The surface that this binder covers is a mixed one: greasy patches broken up by polar and positively charged side chains, spread over several loops and two helices. It belongs to the galactitol-specific IIB component of a bacterial PTS system, from Eubacteriaceae; the chain shown may be one domain of the protein. PTS proteins pass phosphate along a relay that drives sugar uptake.

Target sequence: MKIMMVGGINDKKAEKLIGAIKKNIGSDTEVVNVNIFTQKPLEEEEKINPDVIVMLNKQSFSFKAPVVDGLGLIYPQMGEKKVYEELKKHL

The binder is a nanobody, numbered sequentially along the chain shown.

Starting nanobody: QVQLQESGGGLVQAGGSLRLSCAASGSISRIYAMTWYRQAPGKQREWVATMFSDGSTAYASSVEGRFTLSRDNAKNTVYLQMNSLKPEDTAVYYCNLLTPDDDYWGQGTQVTVSS

Backbone model:
């Protein structure tokens, strides 16, 4: 499964989140970080062609791929476990 | 390099209001989010509310409808208006600044709500 993770963090800072996703979803999962401050998410979707998109904020884009609310990955009290459950539906 | 200063805490009667401020100074890159957390004695730190770079907000269910975020971008300051305060809101309130590169924490401001 290829995940495009969209937020406002650089690749180095994203490493912990990517590691946690792979630990919970599977080590074969590919996760690509898209930083809204340096990249254009709709253009990156076309290049990456992800199976699912994880949003790390409330901003909306007209993505083609399914979108999962990923705020629980940043703020676990919003439901970290639920994020992984939603991601597993796309396996 | 980045400093956060919380202010506006204090003692208030139940049903009262307080306005917390979090002012960011120093070499600030682009701000992704400014967040309020709180921690009561003997309890885990609890997420309260977040304002994202686009101005959108999210609130914990325990405070939604009572607490309101606002900001002044010229001052790099986020405000937490706390209304209808309850004794359960008693905690040290911490400001967190999330940038693309780093997290920053303030030292906290005490809020005490008496019954």
């Amino acid at each position: 499964m290829k995940i495009m993770m969209v937020g406002g963090i650089n690749d180095k800072k994203a490493e912990k989140l990517i590691g946690a996703i792979k630990k919970n979803i599977g080590s074969d999962t590919e996760v690509v970080n898209v930083n809204i401050f340096t990249q254009k998410p709709l253009e990156e979707e076309e290049k990456i062609n992800p199976d699912v998109i994880v949003m790390l904020n409330k901003q909306s884009f007209s993505f083609k791929a399914p979108v999962v609310d990923g705020l629980g990955l940043i703020y676990p009290q919003m439901g970290e476990k639920k994020v992984y459950e939603e991601l597993k539906k796309h396996l | 390099q980045v400093q956060l200063q919380e202010s506006g805490g204090g003692l208030v009667q139940a049903g009262g209001s307080l306005r917390l401020s979090c002012a960011a100074s120093g070499s600030i890159s682009r701000i992704y989010a400014m967040t309020w957390y709180r921690q009561a004695p003997g309890k885990q730190r609890e997420w309260v509310a977040t304002m994202f770079s686009d101005g959108s907000t999210a609130y914990a269910s325990s405070v939604e409808g009572r607490f309101t975020l606002s900001r002044d971008n010229a001052k790099n300051t986020v405000y937490l208006q706390m209304n209808s305060l309850k004794p359960e809101d008693t905690a040290v309130y911490y400001c967190n600044l999330l940038t693309p590169d780093d997290d920053y924490w303030g030292q906290g401001t005490q809020v005490t709500v008496s019954s």

On the target, G8, I9 and N10 form one loop of the site, I36 and F37 a second, and N57, K58 and Q59 a third. Helix residues K13, L17, L71, I74, Q77 and M78 complete it, with Y75 beside them. CDR1 of the binder lies over F37 and the glycine loop, CDR2 over the N57 loop and Y75, and CDR3 over N10 and K13. Framework residue W47 packs on Y75, Q77 and M78.

Structures and outcomes alike are computed, not measured: binding is called stronger or weaker according to how a structure prediction model judges each variant's interface. The starting design is the first reference, and a variant replaces it only when its predicted binding is stronger.

## Variant 1: D103→Y

D103 sits in CDR3, where its negative charge forms a salt bridge with the target's K13. The mutation puts a large, neutral aromatic ring there. Predicted binding is weaker, and the reference stays as it was. The model finds no reliable placement for the variant, so Y103 has no contacts to read. Loss of the charge pairing with K13 is the likely reason.

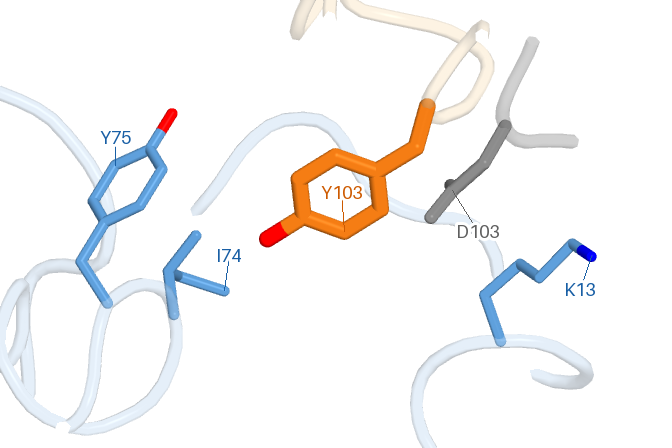
Close-up of D103→Y with target residues K13, I74 and Y75; the old side chain is gray, the new one orange and the target's residues blue. Here and below, any dashes link polar atoms that lie close in one sampled model; the text follows the consensus of the predictions, so the two can differ.

## Variant 2: F52→M

F52, in CDR2, packs its ring on the target's N57, L71 and Y75. Methionine is also apolar, but flexible and without a ring. With this mutation predicted binding is weaker than the reference, which is kept. The placement is again too uncertain to show what M52 touches. A plausible reason is that methionine cannot offer the broad, flat face of phenylalanine.

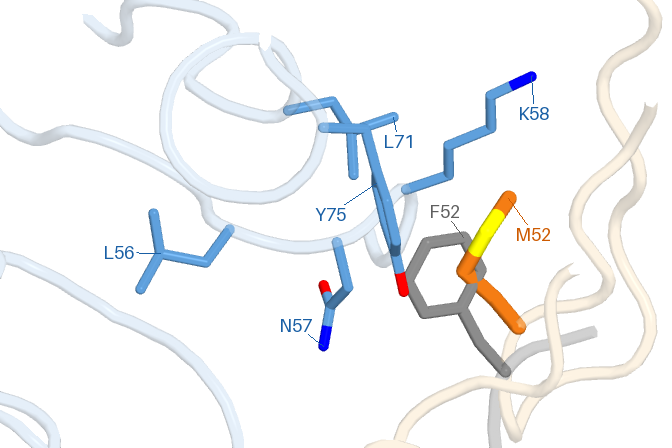
Close-up of F52→M with target residues L56, N57, K58, L71 and Y75.

## Variant 3: R30→T + Y32→M

Both mutations fall in CDR1. R30 packs on F37 and its side chain hydrogen-bonds to that residue's backbone. Y32 packs on G7, G8, I9, F37 and N57, and its side chain hydrogen-bonds to the backbone of L56. The pair makes predicted binding weaker, so the reference is unchanged. No dependable pose emerges. Threonine lacks arginine's length and charge, and methionine lacks tyrosine's hydroxyl; either loss could contribute, and the variant does not separate them.

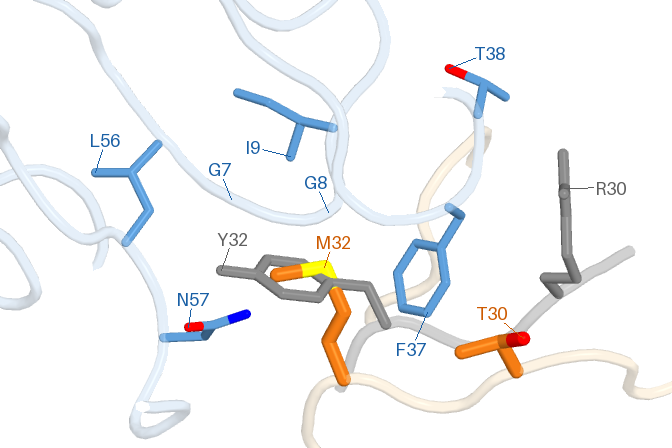
Close-up of R30→T + Y32→M with target residues G7, G8, I9, F37, T38, L56 and N57.

## Variant 4: F52→K

This mutation returns to F52 and its packing on N57, L71 and Y75, now replacing the ring with a long, positively charged chain. Predicted binding is weaker, and the reference carries on. The model does not commit to a position for K52. A charge is probably a poor substitute for an apolar ring beside L71 and Y75.

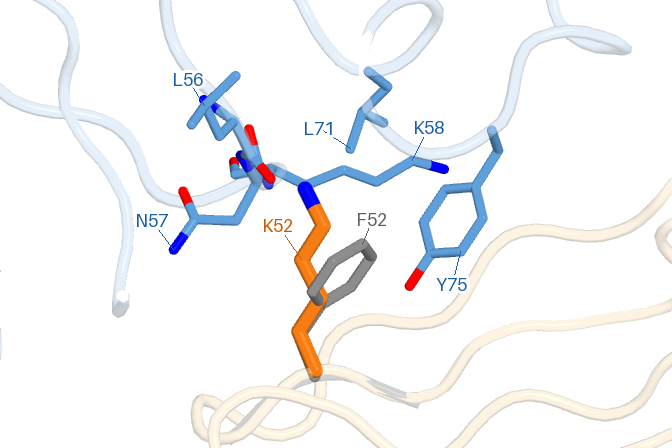
Close-up of F52→K, laid onto the earlier design's pose, with target residues L56, N57, K58, L71 and Y75.

## Variant 5: D54→N

D54 is at the edge of CDR2 and has only slight contact with the target's Q59. Asparagine keeps nearly the same size but removes the negative charge. The result is weaker predicted binding, and the reference is retained. The variant's pose is not trustworthy, and such a sparse original contact does not explain the loss.

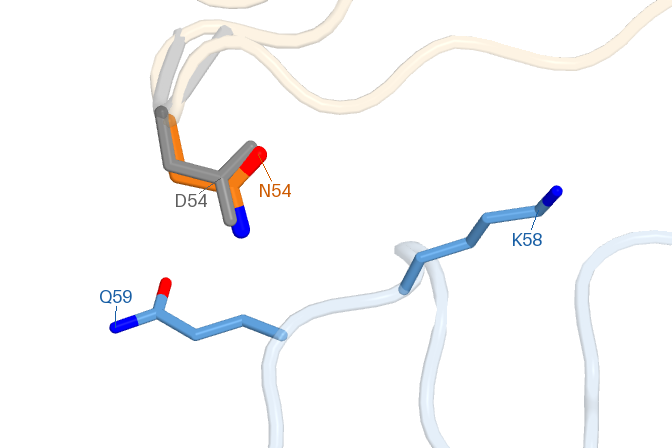
Close-up of D54→N, laid onto the earlier design's pose, with target residues K58 and Q59.

## Variant 6: I31→F + D101→T

I31, in CDR1, grazes F37. D101, in CDR3, hydrogen-bonds to N10. The first mutation enlarges an apolar side chain; the second replaces a charged one with a smaller, neutral one. Together they leave predicted binding weaker, and neither is carried forward. The modelled placement is unclear. Losing the D101 contact with N10 may matter, but the effect of F31 cannot be separated from it.

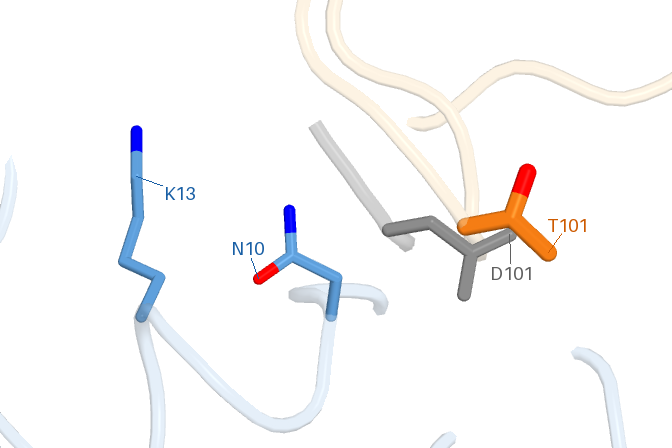
Close-up showing D101→T from this double variant, with target residues N10 and K13.

## Variant 7: D54→K

Position 54 is tried again, this time with the charge reversed and the side chain lengthened. The aspartate it replaces makes only that slight contact with Q59. Predicted binding is weaker, and the reference does not change. K54 has no confidently modelled contacts. Its positive charge may be unwelcome near the target's K58, though this would not account for the loss with neutral asparagine.

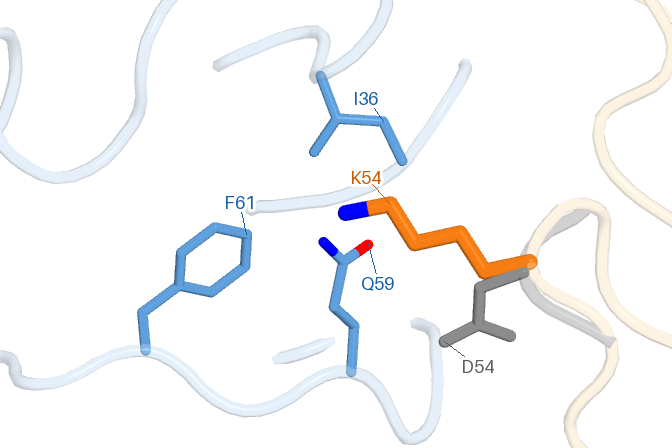
Close-up of D54→K, laid onto the earlier design's pose, with target residues I36, Q59 and F61.

## Variant 8: S53→Y

S53, in CDR2, is a small residue that packs on F37. The mutation replaces it with a large aromatic side chain that carries a hydroxyl. Predicted binding is far stronger, and this variant becomes the new reference. Y53 packs on both I36 and F37 and hydrogen-bonds to N57 and Q59. Nearby, S56 now packs on K58 and A58 on M78, while T50 loses its hydrogen bond to Y75. Tyrosine likely suits this spot because its ring meets the apolar pair while its hydroxyl suits the polar neighbors.

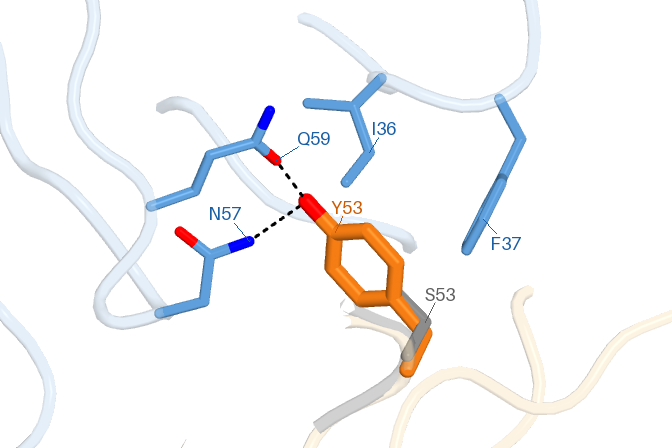
Close-up of S53→Y with target residues I36, F37, N57 and Q59.

## Variant 9: D102→P

The side chain of D102, in CDR3, has little contact with the target; in the starting design its backbone hydrogen-bonds to K13. Proline brings a rigid ring that restricts the backbone. Predicted binding is far weaker than the new reference, which stays in place. There is no clear pose for P102. The stiffened backbone may disturb a loop whose neighboring residues also hold N10 and K13.

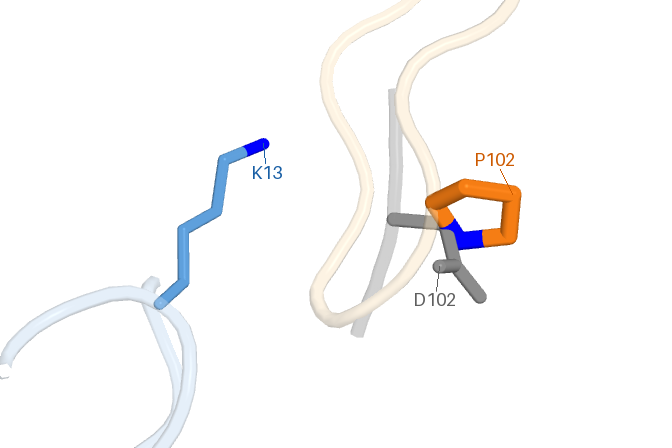
Close-up of D102→P with target residue K13.

## Variant 10: F52→Y

F52 still packs on N57, L71 and Y75. This mutation keeps the aromatic ring and adds only a hydroxyl. Even so, predicted binding is far weaker, and phenylalanine remains in the reference. The model gives no firm placement. The added polarity may be unfavorable in a largely apolar spot, but the contacts do not explain so large an effect.

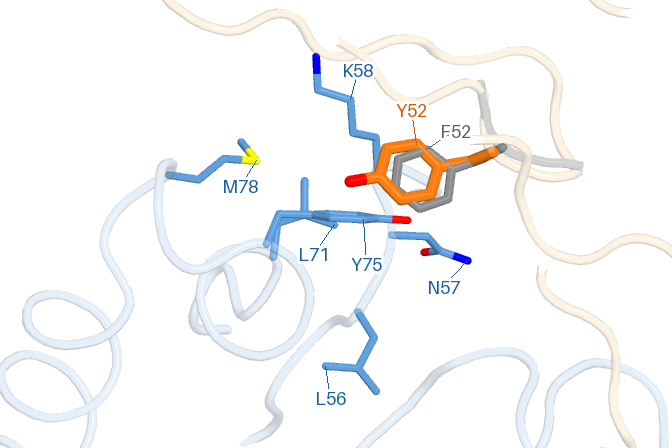
Close-up of F52→Y, laid onto the earlier design's pose, with target residues L56, N57, K58, L71, Y75 and M78.

## Variant 11: Y32→T + L98→Y

In CDR1, Y32 packs on G7, G8, I9, F37 and N57 and its side chain hydrogen-bonds to the backbone of L56. In CDR3, L98 only brushes K13 and Y75. One mutation shrinks a large residue while the other adds a ring. Predicted binding is stronger, and both mutations enter the reference. T32 packs on G8 and its side chain hydrogen-bonds to that residue's backbone; Y98 packs on I9, K13 and I74. F52 gains packing on K58 and Y53 on N57, while A58 loses M78. The larger surface of Y98 may help, but the two mutations are never tested apart.

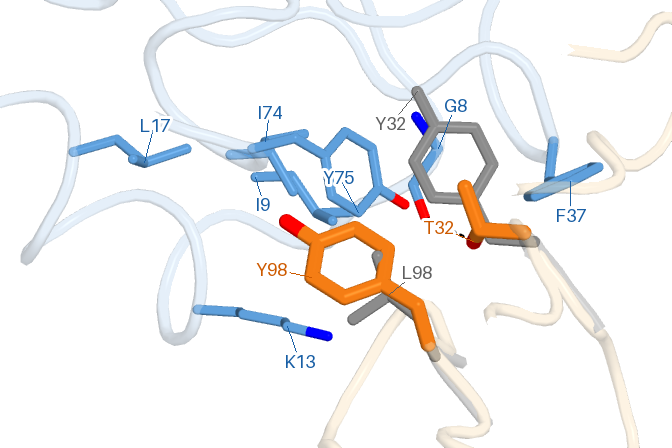
Close-up of Y32→T + L98→Y with target residues G8, I9, K13, L17, F37, I74 and Y75.

## Variant 12: R30→I

In the current reference, R30 packs on F37. Isoleucine is apolar too, but shorter and uncharged. Predicted binding is weaker, so arginine stays. I30 still packs on F37, and T32 now does so as well, while Y53 loses its packing on N57. With F37 still covered, the loss of arginine's charge or reach is only a tentative reason.

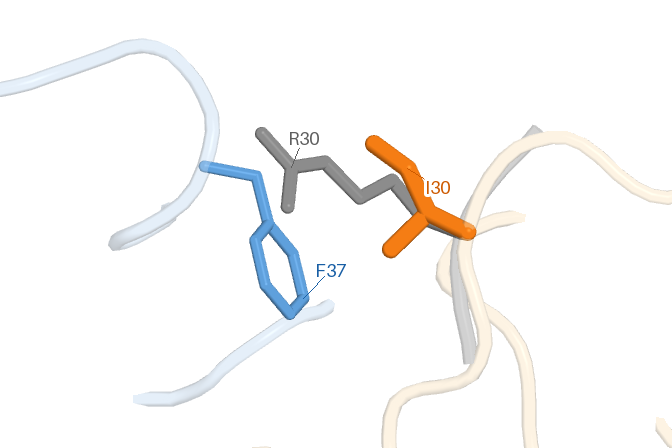
Close-up of R30→I with target residue F37.

## Variant 13: I31→V

I31 makes only marginal contact with F37, and valine is a slightly smaller side chain of the same apolar kind. The mutation yields weaker predicted binding and is not kept. V31 has the same marginal contact as its predecessor, so the contacts offer no explanation.

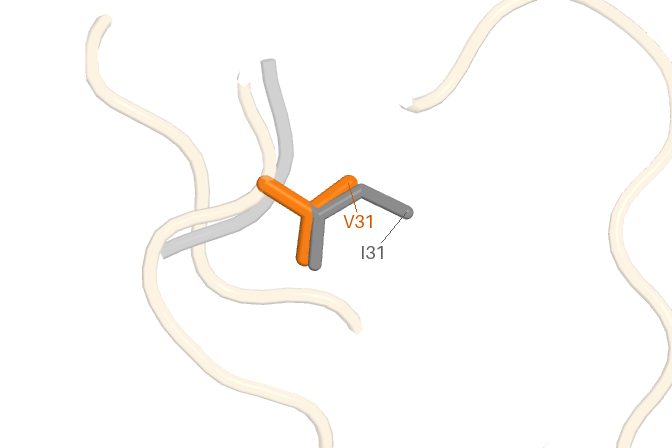
Close-up of I31→V; no target residue is close enough to be drawn.

## Variant 14: Y53→S

In the reference, Y53 packs on I36, F37 and N57 and hydrogen-bonds to Q59. This mutation restores the small serine of the starting design. Predicted binding is weaker, and the reference keeps its tyrosine. S53 retains just a faint contact with F37. Serine is probably too small to cover the surface that the aromatic ring reaches.

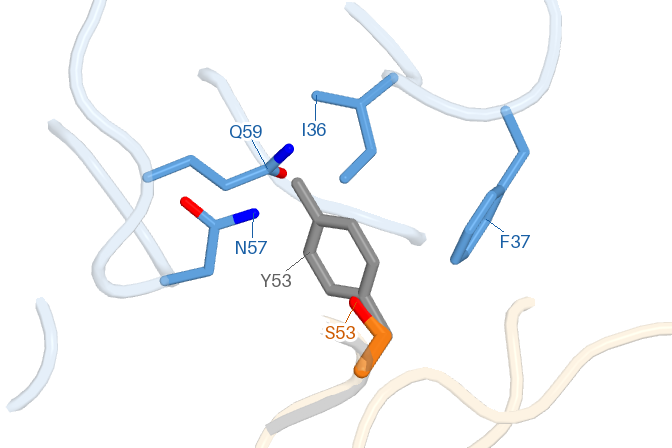
Close-up of Y53→S with target residues I36, F37, N57 and Q59.

## Variant 15: D54→P

D54 has the same slight contact with Q59 as before. Proline removes the charge and makes this part of CDR2 more rigid. Predicted binding is stronger, and P54 joins the reference. It packs on Q59, and the backbone of Y53 now hydrogen-bonds to N57. In exchange, Y53 gives up its packing on N57 and its hydrogen bond to Q59, and T50 its packing on Y75. Rigidity may favor a suitable loop shape, though this mix of gains and losses does not prove it.

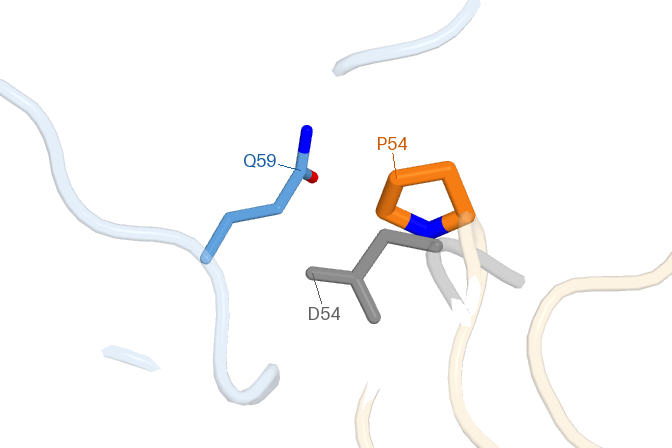
Close-up of D54→P with target residue Q59.

## Variant 16: F52→K + Y98→F

F52 packs on N57, K58, L71 and Y75, and Y98 on I9, K13 and I74. The first mutation swaps a ring for a charged chain; the second removes only a hydroxyl. The pair makes predicted binding far weaker, and the reference is unaltered. Neither new residue is placed with confidence. K52 brings a positive charge near K58, a likely handicap, but the part played by F98 remains unknown.

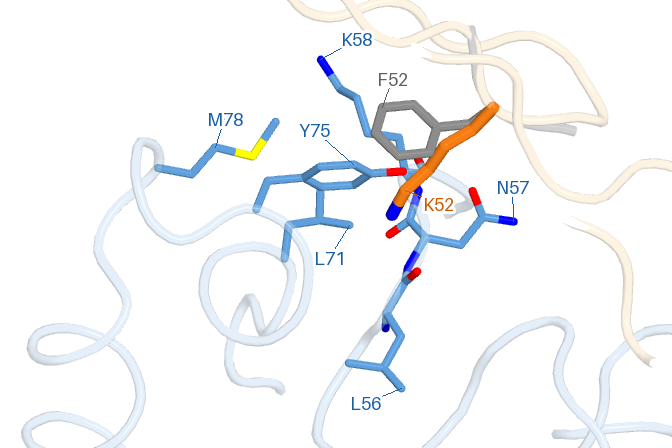
Close-up showing F52→K from this double variant, laid onto the earlier design's pose, with target residues L56, N57, K58, L71, Y75 and M78.

## Variant 17: A33→P

A33, in CDR1, lies near Y75 without touching it much. Proline adds bulk and restricts the backbone. Predicted binding is far weaker, and alanine is retained. P33 itself touches Y75 no more than alanine does, but its surroundings change: S29 and I31 pack on F37, and I31 also on I36, while R30 leaves F37 and T32 loses both its packing and its hydrogen bond at G8. A backbone constraint that displaces CDR1 would fit this pattern.

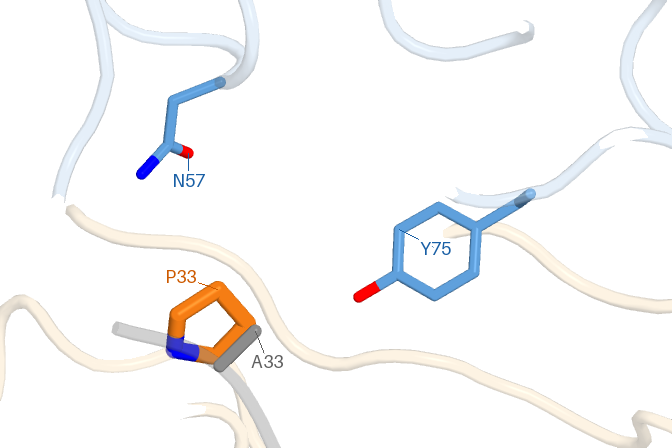
Close-up of A33→P with target residues N57 and Y75.

## Variant 18: I31→L

The mutation replaces I31, still barely in contact with F37, with an apolar residue of equal size but different branching. Predicted binding is weaker, and isoleucine stays in the reference. L31 touches F37 as lightly as before, and T50 even gains packing on Y75. The contacts therefore do not explain the loss.

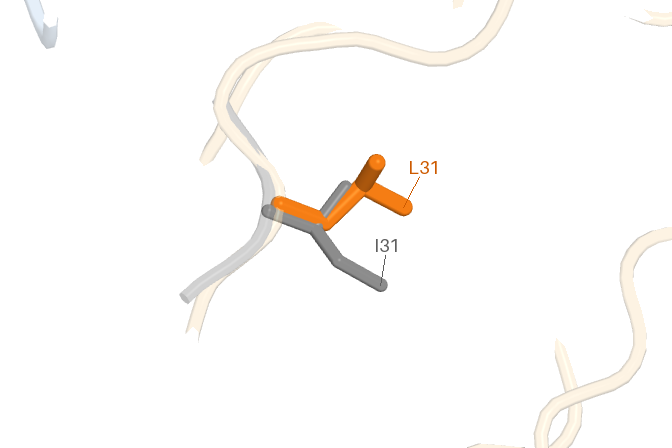
Close-up of I31→L; no target residue is close enough to be drawn.

## Variant 19: F52→I + D101→E

F52 packs on N57, K58, L71 and Y75, while D101 hydrogen-bonds to N10. Isoleucine is apolar but has no ring; glutamate keeps the charge on a longer chain. Predicted binding is far weaker, and neither mutation is adopted. I52 keeps N57 and L71 but loses K58 and Y75, and E101 only grazes N10 and K13. The backbone hydrogen bonds from Y53 to N57 and from T57 to K58 also disappear, although T50 packs on Y75. Poorer fit at both positions is plausible, but their shares cannot be separated.

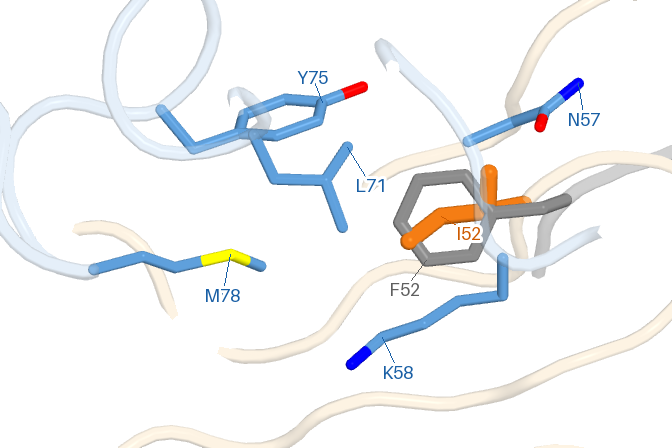
Close-up showing F52→I from this double variant, with target residues N57, K58, L71, Y75 and M78.

## The best design

The best design is the reference reached with D54→P. It differs from the starting nanobody by Y32→T, S53→Y, D54→P and L98→Y, and its predicted binding is far stronger than the start's. The model places its interface with confidence, but whether it really binds is unknown.

Best design: QVQLQESGGGLVQAGGSLRLSCAASGSISRITAMTWYRQAPGKQREWVATMFYPGSTAYASSVEGRFTLSRDNAKNTVYLQMNSLKPEDTAVYYCNLYTPDDDYWGQGTQVTVSS

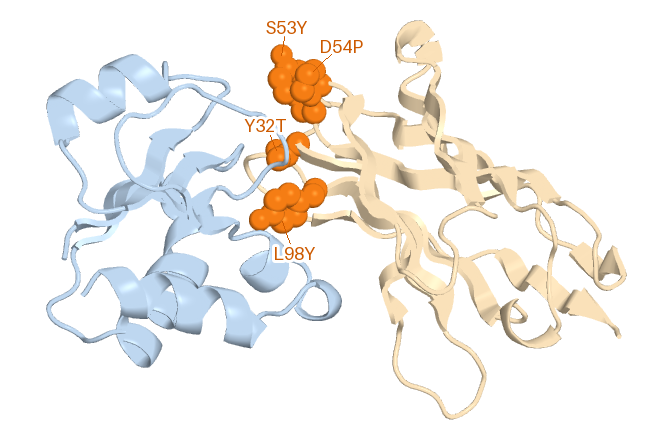
The whole complex of the best design, with the target pale blue, the binder pale orange and the side chains that differ from the start shown as orange spheres.

## What this target wants from a binder

The predictions favor a broad apolar and aromatic contact, framed by a few well-placed polar and charged groups. Position 52 should remain phenylalanine, over N57, K58, L71 and Y75: methionine, lysine and tyrosine all weaken predicted binding when tried alone, and isoleucine does so alongside a second mutation. Position 53 favors tyrosine, whose ring covers I36 and F37; serine is worse in both direct comparisons.

In CDR3, the predictions favor keeping an aspartate at 103 to pair with K13. Aspartate at 101, which hydrogen-bonds to N10, also looks worth keeping, though its replacements were tested only in pairs. Y98 adds contact with I9, K13 and I74, but it arrived together with T32, so the credit is shared.

At position 30, arginine over F37 is the safer choice. I31 touches little, yet valine and leucine both lower predicted binding, for reasons the contacts do not show. Proline depends on its place: it is favored at 54, where asparagine and lysine fail to improve on aspartate, but strongly disfavored at 33 and 102. Overall, the predictions advise against a positive charge at 52 or 54, against losing the negative charge that faces K13, and against stiffening the loops without testing each position.